# A nanobody against DW006_06585: reading the interface residue by residue

A lysine stands on one strand of the target, a positive charge directly beside a pair of isoleucines. Elsewhere in the site, two phenylalanines and another isoleucine form a hydrophobic patch. The target is the UPF0102 protein DW006_06585 from Eubacterium, and the binder is a nanobody. All structures and binding effects described here are computed, and none has been measured.

Target sequence: MILRGTMNTRKVGGFYEKKAIEYLKKENFKIIASNYSCKIGEIDVIASKEDTLHFIEIKYRKNLMYGNPLEAVNYRKQQKIYKTAMWFLNENQIFMDFQCSFDVIAITEEQIRYIYNCFGVM

Starting nanobody: QLQLVESGGGLVQAGGSMRLSCAASGSFDDYIDGWHRQAPGKQRELVAAIYNEHTSYDDSVKGRFTISRDNTKNTVYLQMNSLKVEDTAVYYCARDELGTDGADYWGQGTQVTVSS

This is the structural model for those sequences.
């Protein structure tokens, strides 16, 4: 196995994770890993497009009136995602020279919003 | 039904060169390709990997080994130069299929023996 840490013992996520992955494929992303987990934390989806590696957090909201999806990824979660992404890159050096983007996919009932590069790249 | 078929191994003198080949069909942007090796009594280790135009190498082989591919021949290569006795191992072509349920594929392995 060339990709390290891509297998996850949890079952593939629910209906909304599948919808997010389908959306990404339609937008010409290559799915590198889903439900990536290591001792530092977890990342919902890692995908590649045009030599950029996207670390994606999926947020589901049951209520229509929630505000900006970016507010749903607080500072502690952002830091955990950063550290988890660094762990991934260290284990998978094939991606070391990729540009990195930290993105959010927000899913409400029947709507999908993709917000790329929403909390910085190292 | 993707199959990986390695060739090119054998005996070589230290300081010599050898090229391994791996026949690997399918789109290269759907897979990460690589070479692993396993010396007797040791764990299998990743030696080199390639994805599209990007490559990576284990520190022990940087500057001596080159991974490449030829899309017209559906082949992944490992050019090994300045070989050392420590490079003696069984070399495996490997491929990771990208996606949520992507599979790993392994060749049967080819022996490389470097004599002093």
């Amino acid at each position: 196995m060339i990709l390290r840490g891509t297998m996850n013992t949890r079952k593939v996520g629910g209906f909304y994770e599948k919808k997010a992955i389908e959306y990404l494929k339609k937008e010409n992303f290559k799915i590198i890993a889903s439900n990536y987990s290591c001792k530092i934390g977890e990342i919902d989806v890692i995908a590649s497009k045009e030599d950029t590696l996207h670390f994606i957090e999926i947020k589901y909201r049951k209520n229509l009136m929630y505000g900006n999806p970016l507010e749903a990824v607080n500072y502690r979660k952002q830091q955990k995602i950063y550290k988890t992404a660094m762990w991934f890159l260290n284990e998978n050096q094939i991606f070391m020279d990729f540009q990195c983007s930290f993105d959010v996919i927000a899913i409400t009932e029947e709507q999908i919003r993709y917000i790329y590069n929403c909390f910085g790249v190292m | 039904q993707l199959q990986l078929v390695e060739s090119g191994g054998g005996l070589v003198q230290a300081g010599g060169s050898m090229r391994l080949s791996c026949a690997a069909s399918g789109s290269f942007d759907d897979y990460i390709d690589g070479w692993h090796r396993q010396a007797p009594g040791k764990q299998r280790e990743l030696v080199a990997a390639i994805y599209n135009e990007h490559t990576s190498y284990d520190d022990s082989v940087k500057g001596r080994f080159t991974i490449s591919r030829d899309n017209t021949k559906n082949t992944v290569y490992l050019q090994m130069n300045s070989l050392k006795v420590e490079d003696t191992a069984v070399y495996y072509c490997a491929r990771d299929e990208l996606g949520t349920d992507g599979a790993d594929y392994w060749g049967q392995g080819t022996q490389v023996t470097v004599s002093s």

Numbering runs sequentially along each chain and follows no antibody scheme. In the starting model, the binder's CDR1 loop forms salt bridges with that lysine, target Lys30. CDR2 covers the patch of target Ile94, Phe95 and Phe98, and CDR3 follows the strand carrying target Ile31 and Ile32. Framework and loop residues also surround the target's N-terminal Met1, Ile2 and Leu3.

Each variant adds two mutations to the current lead, the best design so far, which at first is the starting nanobody.

## CDR2 and the neighboring loops

Binder Asp29 forms a salt bridge with target Lys30, while binder Ala49 only grazes target Ile2 and Ile94. What happens when both become aromatic, through Asp29Trp and Ala49Tyr?

Result: The variant ranks far lower and is dropped. The model cannot place it reliably, so there are no new contacts to read. The lost charge, crowding at position 49, or both could be responsible.

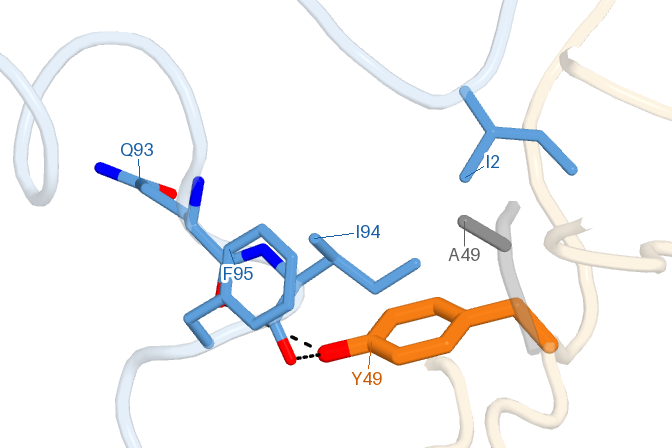
Ala49Tyr near target Ile2, Gln93, Ile94 and Phe95, with the old side chain gray, the new one orange and target residues blue. Here and below, any dashes link polar atoms that lie close in one sampled model; the description keeps to bonds found in a majority of the models.

Binder Tyr51 rests against target Ile94, Phe95 and Phe98, whereas binder Asp101 has no lasting partner. How does Tyr51Leu with Asp101Gly fare?

Result: This pair is predicted to be strongly deleterious, and the current lead stands. No dependable binding mode emerges. Leucine is hydrophobic, but it may lack the reach and flat face that suit tyrosine to two phenylalanines. The glycine could also loosen CDR3.

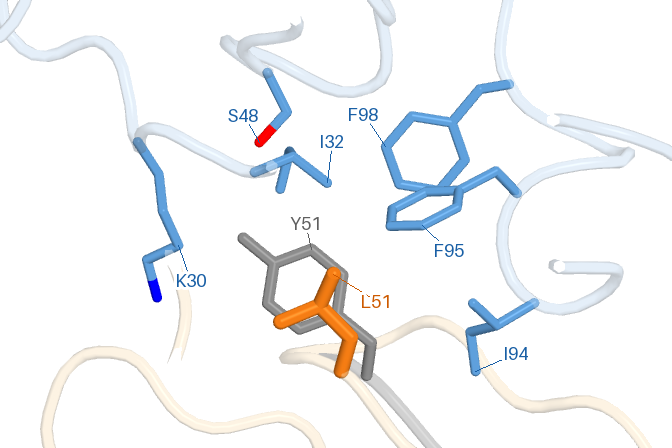
Tyr51Leu beside target Ser48, Ile94, Phe95 and Phe98.

## CDR3, the target's N-terminus and its isoleucines

Binder Asp33 brushes target Ile2. Binder Asp96 lies against target Met1 and Ile2 and hydrogen-bonds to the backbone of Ile2 and Leu3. What do Asp33Tyr and Asp96Gln do?

Result: The variant ranks lower and is not kept. Gln96 retains the backbone hydrogen bonds, and Tyr33 gains little contact despite its size. Binder Gly99 and Asp104 add hydrogen bonds, but binder Asp29 loses target Lys30 and binder Ile32 leaves target Phe95. Those indirect losses may outweigh the gains.

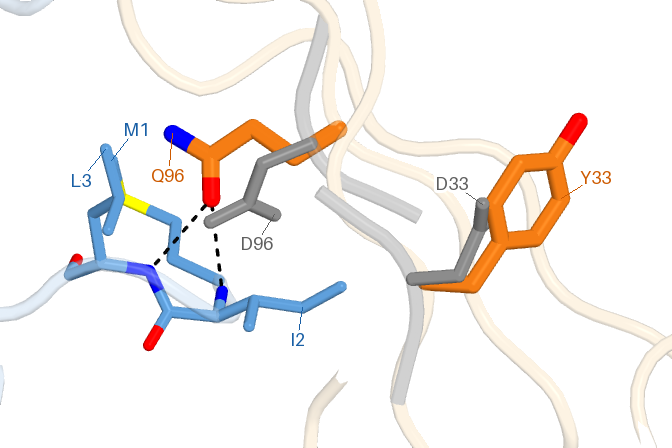
Asp96Gln and Asp33Tyr with target Met1, Ile2 and Leu3.

Binder Thr100 leans on target Ile21, and binder Ala49 sits at the edge of target Ile2 and Ile94. How does the model judge Ala49Tyr with Thr100Leu?

Result: Binding is much less likely, by the model, so the current lead stays. Leucine looks like a natural partner for isoleucine, yet no convincing complex forms. Ala49Tyr has now appeared in two such variants, so the leucine need not be the cause.

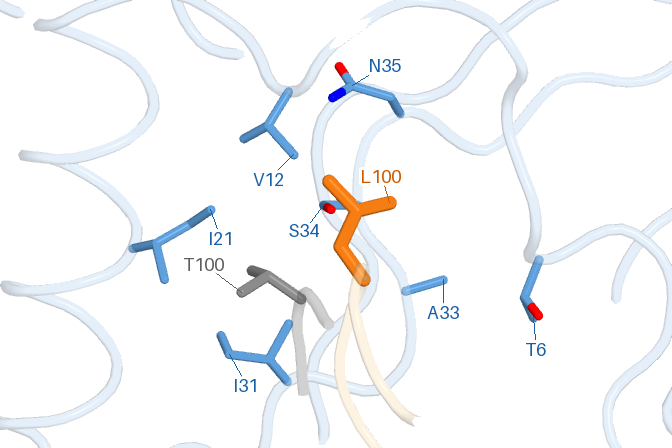
Thr100Leu, laid onto the earlier design's pose, near target Val12, Ile21, Ile31 and Ser34.

Binder Leu98 contacts target Ile32, close to where binder Thr100 meets target Ile21. What if both gain rings, as Leu98Phe and Thr100Tyr?

Result: The change is computed to be highly unfavorable and is discarded. The binder's position becomes uncertain. One plausible reading is that this stretch of CDR3 runs too close to the target to accommodate both rings.

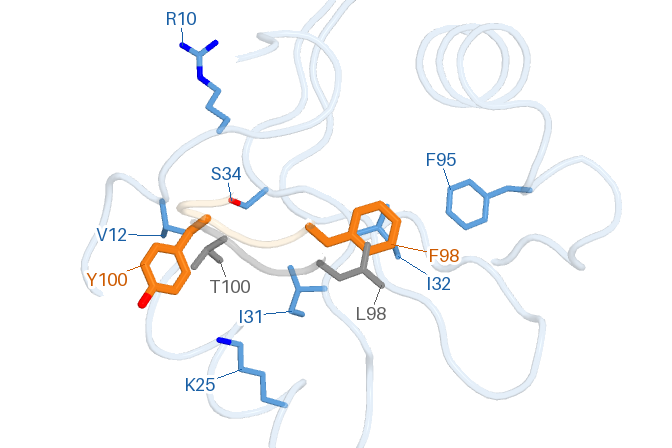
Thr100Tyr and Leu98Phe with target Lys25, Ile31, Ile32 and Phe95.

Consider again binder Ala49, just within reach of target Ile2 and Ile94, and binder Thr100, against target Ile21. What follows from Ala49Ile with Thr100Asn?

Result: This variant also ranks far lower, with no trustworthy placement, and is set aside. Position 49 may have little room, or asparagine may be a poor substitute for threonine's methyl group beside an isoleucine. The pairing leaves both explanations open.

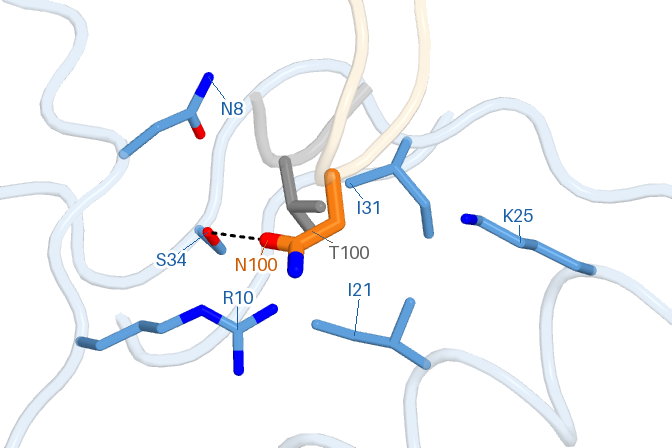
Thr100Asn near target Ile21, Lys25, Ile31 and Ser34.

## The rim of the hydrophobic patch

Binder Thr55 makes only glancing contact with target Ile94, and binder Ala94 sits against target Ile2. How are the larger side chains of Thr55Trp and Ala94Phe received?

Result: The pair is predicted to be neutral, and the current lead is retained. Binder Phe94 reaches target Leu3 as well as Ile2, while Trp55 stays peripheral. Both CDR1 salt bridges to target Lys30 give way to other contacts, including backbone hydrogen bonds, so gains and losses may cancel.

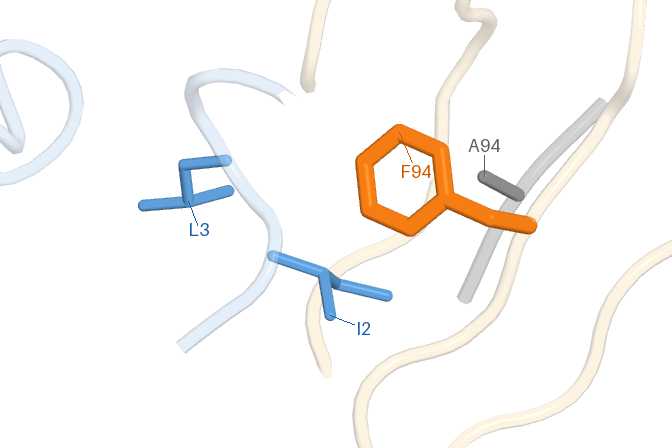
Ala94Phe beside target Ile2 and Leu3.

Binder His54 hydrogen-bonds to target Asp51 and rests on target Phe98, while binder Asp29 pairs with target Lys30. What comes of shortening both, with Asp29Ser and His54Gly?

Result: The model ranks this variant far lower, and it is dropped. Ser29 has no stable partner, and Gly54 only skims target Ile94 and Phe98. The binder shifts, its His36 leaving the target's N-terminus and its Ile32 leaving target Phe95. Histidine's combination of ring contact and hydrogen bonding may help position it, although the lost salt bridge could contribute.

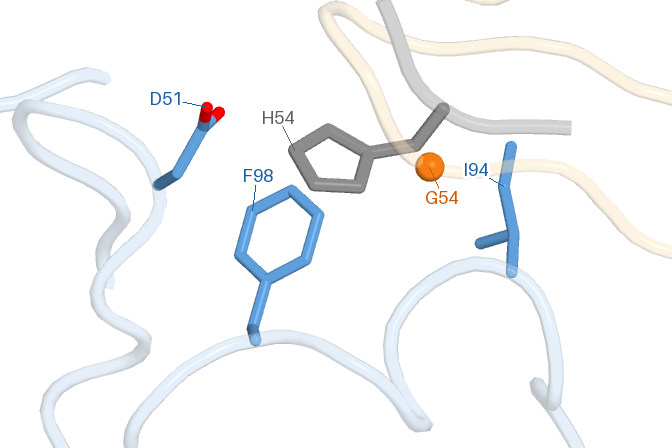
His54Gly with target Asp51, Ile94 and Phe98.

Binder Ser56 touches target Gln93 and Ile94, and binder Arg95 grazes target Ile2. What is the effect of two conservative mutations, Ser56Thr and Arg95Lys?

Result: Together they are computed to be unfavorable, and neither is kept. Thr56 holds only target Ile94, and Lys95 has no consistent contact. Binder Tyr51 gains a hydrogen bond to target Ser48, but binder Asp29 loses its salt bridge and His36 its bond to target Met1. Even small changes appear to spread across this interface.

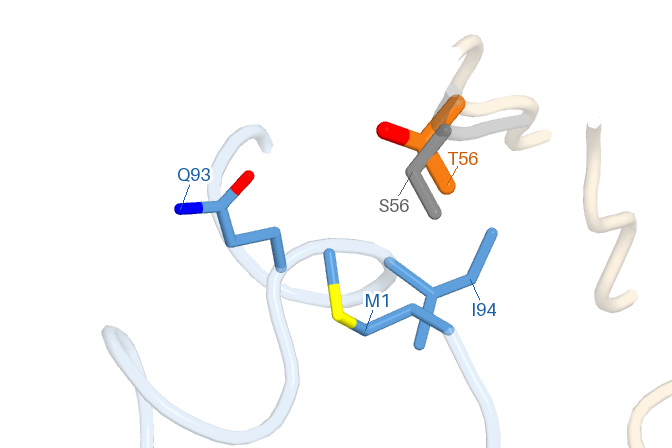
Ser56Thr near target Met1, Gln93 and Ile94.

## Along the target strand from Lys30 to Ser34

Binder Asp30 forms a salt bridge with target Lys30, and binder Asp96 holds the N-terminal backbone at target Ile2 and Leu3. What happens when Asp30Asn and Asp96Thr remove both charges?

Result: The variant ranks higher and becomes the current lead. Asn30 lies along target Lys30 and hydrogen-bonds to the backbone of target Ile31, while Thr96 keeps only the contact with target Ile2. Binder Tyr51 bonds to target Ser48 and binder Thr100 reaches target Val12, though some other contacts lapse. Unlike aspartate, asparagine can donate a side-chain hydrogen bond, which may suit an exposed strand edge. Either mutation could nevertheless account for the gain.

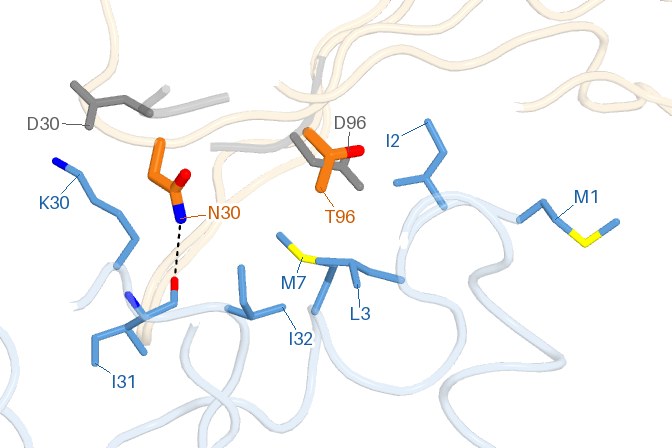
Asp96Thr and Asp30Asn with target Met1, Ile2, Leu3, Lys30 and Ile31.

Binder Gly99 now pairs backbone to backbone with target Ile31 and Ile32, and binder Ala103 brushes target Arg10. How do Gly99Phe and Ala103Glu compare?

Result: They are predicted to be strongly deleterious and are not carried forward. Phe99 meets target Lys25, but the backbone pairing disappears, as does the bond from binder Asn30 to target Ile31. Glu103 forms no salt bridge with target Arg10. Glycine's small size and flexibility probably allow the two backbones to meet.

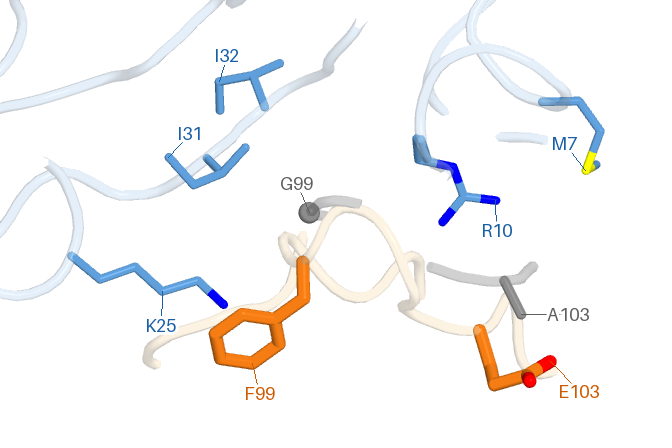
Gly99Phe and Ala103Glu with target Arg10, Lys25, Ile31 and Ile32.

In the current lead, binder Thr100 nestles against target Val12 and Ile21, while binder Asp104 has no regular partner. What do Thr100Ile and Asp104Tyr bring?

Result: By the model, this variant is less likely to bind, so the current lead remains. Neither new side chain engages the target steadily. Binder Asn30 trades its bond to target Ile31 for one to Lys30, and binder Tyr51 releases target Ser48. Fit may matter more than hydrophobicity at position 100.

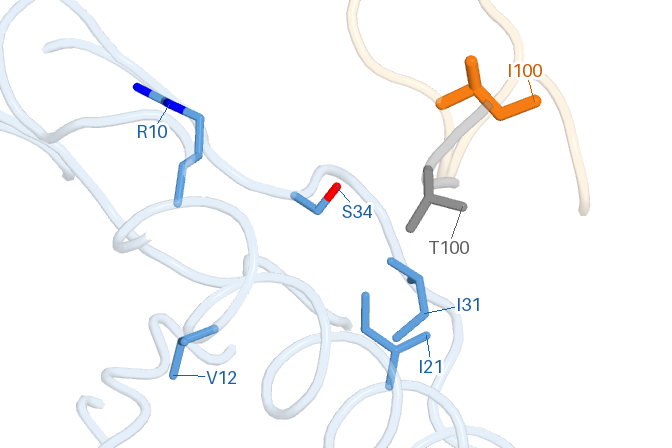
Thr100Ile near target Val12, Ile21, Ile31 and Ser34.

Binder Gly102 only skims target Arg10, and binder Asp104 still lacks a partner. Where does Gly102Pro with Asp104Ser leave the design?

Result: The pair is predicted to be beneficial and joins Asn30 and Thr96 in the current lead. Pro102 settles against target Ala33, and binder Thr100 now contacts target Ser34, hydrogen-bonding to it through its own backbone. Ser104 remains unengaged, and contacts with target Ile2 and Val12 fade. Proline restricts the backbone and may hold CDR3 along the strand, though removing the charge at position 104 could also help.

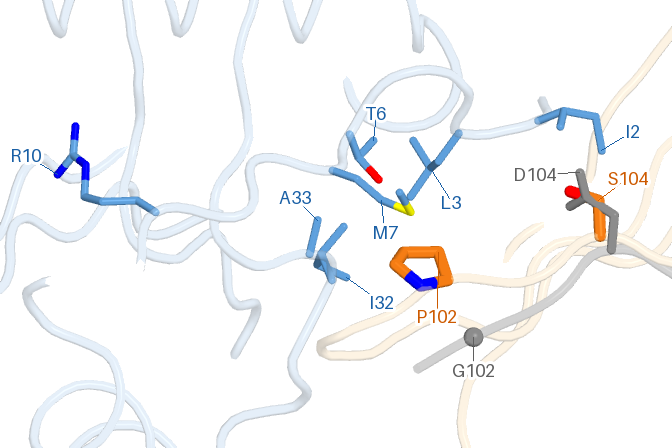
Gly102Pro and Asp104Ser with target Arg10, Ile32 and Ala33.

Binder Asn30 touches target Lys30 and bonds to target Ile31, whereas binder Thr96 no longer has a steady contact. What if Asn30Asp restores the original residue, alongside Thr96Lys?

Result: The variant ranks lower and is discarded. Asp30 merely grazes the strand and does not recover its salt bridge. Lys96 hydrogen-bonds to target Asn92, but CDR3 loses target Ala33 and Ser34, and binder Glu53 approaches the like-charged target Asp51. A looser hold on the strand is a likely cause.

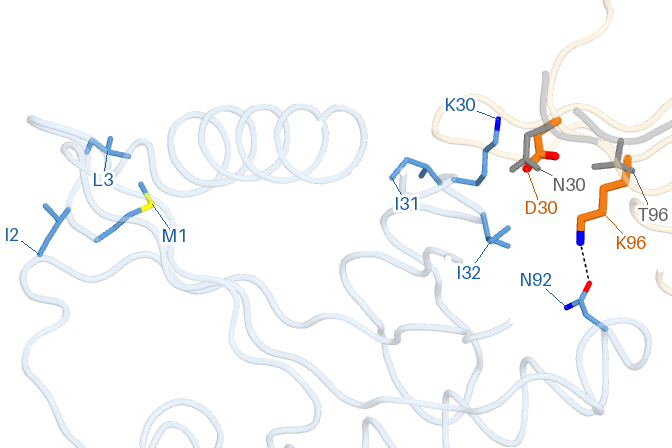
Asn30Asp and Thr96Lys with target Lys30, Ile31, Ile32 and Asn92.

Binder Gly99 bonds to the backbone of target Ile31 and Ile32, and its neighbor Thr100 contacts target Ile21 and Ser34. How does the loop respond to Gly99Leu and Thr100Asn?

Result: The computed effect is highly unfavorable, leaving the current lead in place. Both new residues make only faint contact, their backbone hydrogen bonds are gone, and binder Pro102 leaves target Ala33. As with phenylalanine, a side chain at position 99 may obstruct strand pairing, although Asn100 may share the responsibility.

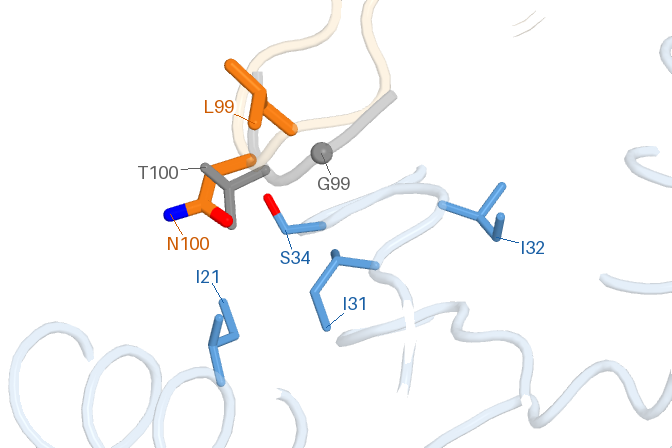
Thr100Asn and Gly99Leu beside target Ile21, Ile31, Ile32 and Ser34.

## The center of the hydrophobic patch

Binder Tyr51 still spans target Ile94, Phe95 and Phe98, while binder Ser104 has no fixed partner. What is the outcome of Tyr51Ala with Ser104Arg?

Result: The variant ranks far lower and is rejected. The model finds no reliable arrangement for the complex. Alanine would leave much of the patch uncovered, an explanation consistent with the Tyr51Leu variant, although an effect of the arginine cannot be excluded.

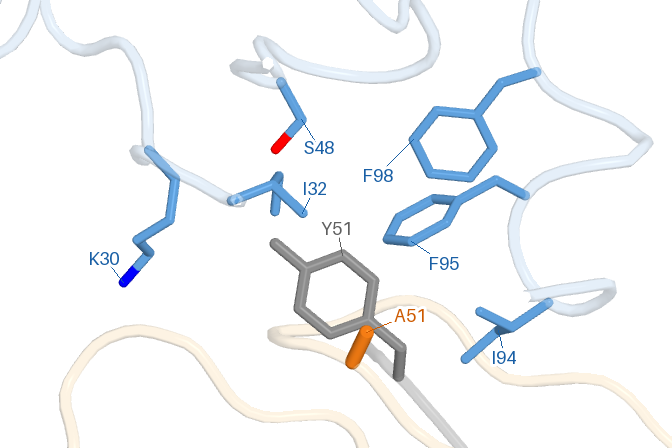
Tyr51Ala with target Ser48, Ile94, Phe95 and Phe98.

## The interface as a whole

The best design carries Asp30Asn, Asp96Thr, Gly102Pro and Asp104Ser. It ranks far higher than the starting nanobody, and its interface is predicted with confidence.

Final nanobody: QLQLVESGGGLVQAGGSMRLSCAASGSFDNYIDGWHRQAPGKQRELVAAIYNEHTSYDDSVKGRFTISRDNTKNTVYLQMNSLKVEDTAVYYCARTELGTDPASYWGQGTQVTVSS

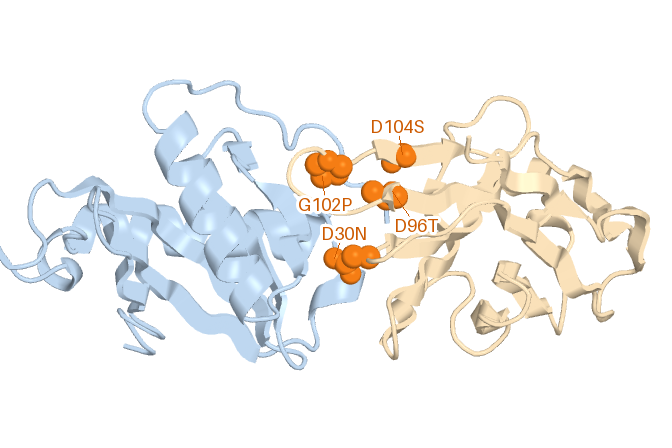
The final complex, with the target pale blue, the binder pale orange and side chains that differ from the start as orange spheres.

What does this target want from a binder? Because the mutations come in pairs, preferences at single positions are inferences. Along the target strand, the predictions favor backbone hydrogen bonds and compact residues. Binder Gly99 pairs with target Ile31 and Ile32, Thr100 fits against target Ile21 and Ser34, and Pro102 covers target Ala33. Binder Leu98 supplies an aliphatic partner for target Ile32. In CDR1, the favored combination is a neutral amide at position 30 beside Asp29, which offsets the charge of target Lys30.

At the hydrophobic patch, the predictions favor rings: binder Tyr51 across target Ile94, Phe95 and Phe98, and binder His54 linking target Phe98 and Asp51. The binder's hydrophobic Ile32 and small Ser56 complete the rim. Contacts with the target's N-terminus appear dispensable, since the best design keeps no steady ones.

The predictions argue against shrinking binder Tyr51 or His54, enlarging Ala49, or replacing Gly99 or Thr100. They favor a binder that keeps the patch covered and leaves CDR3 room to lie close against the target's strand.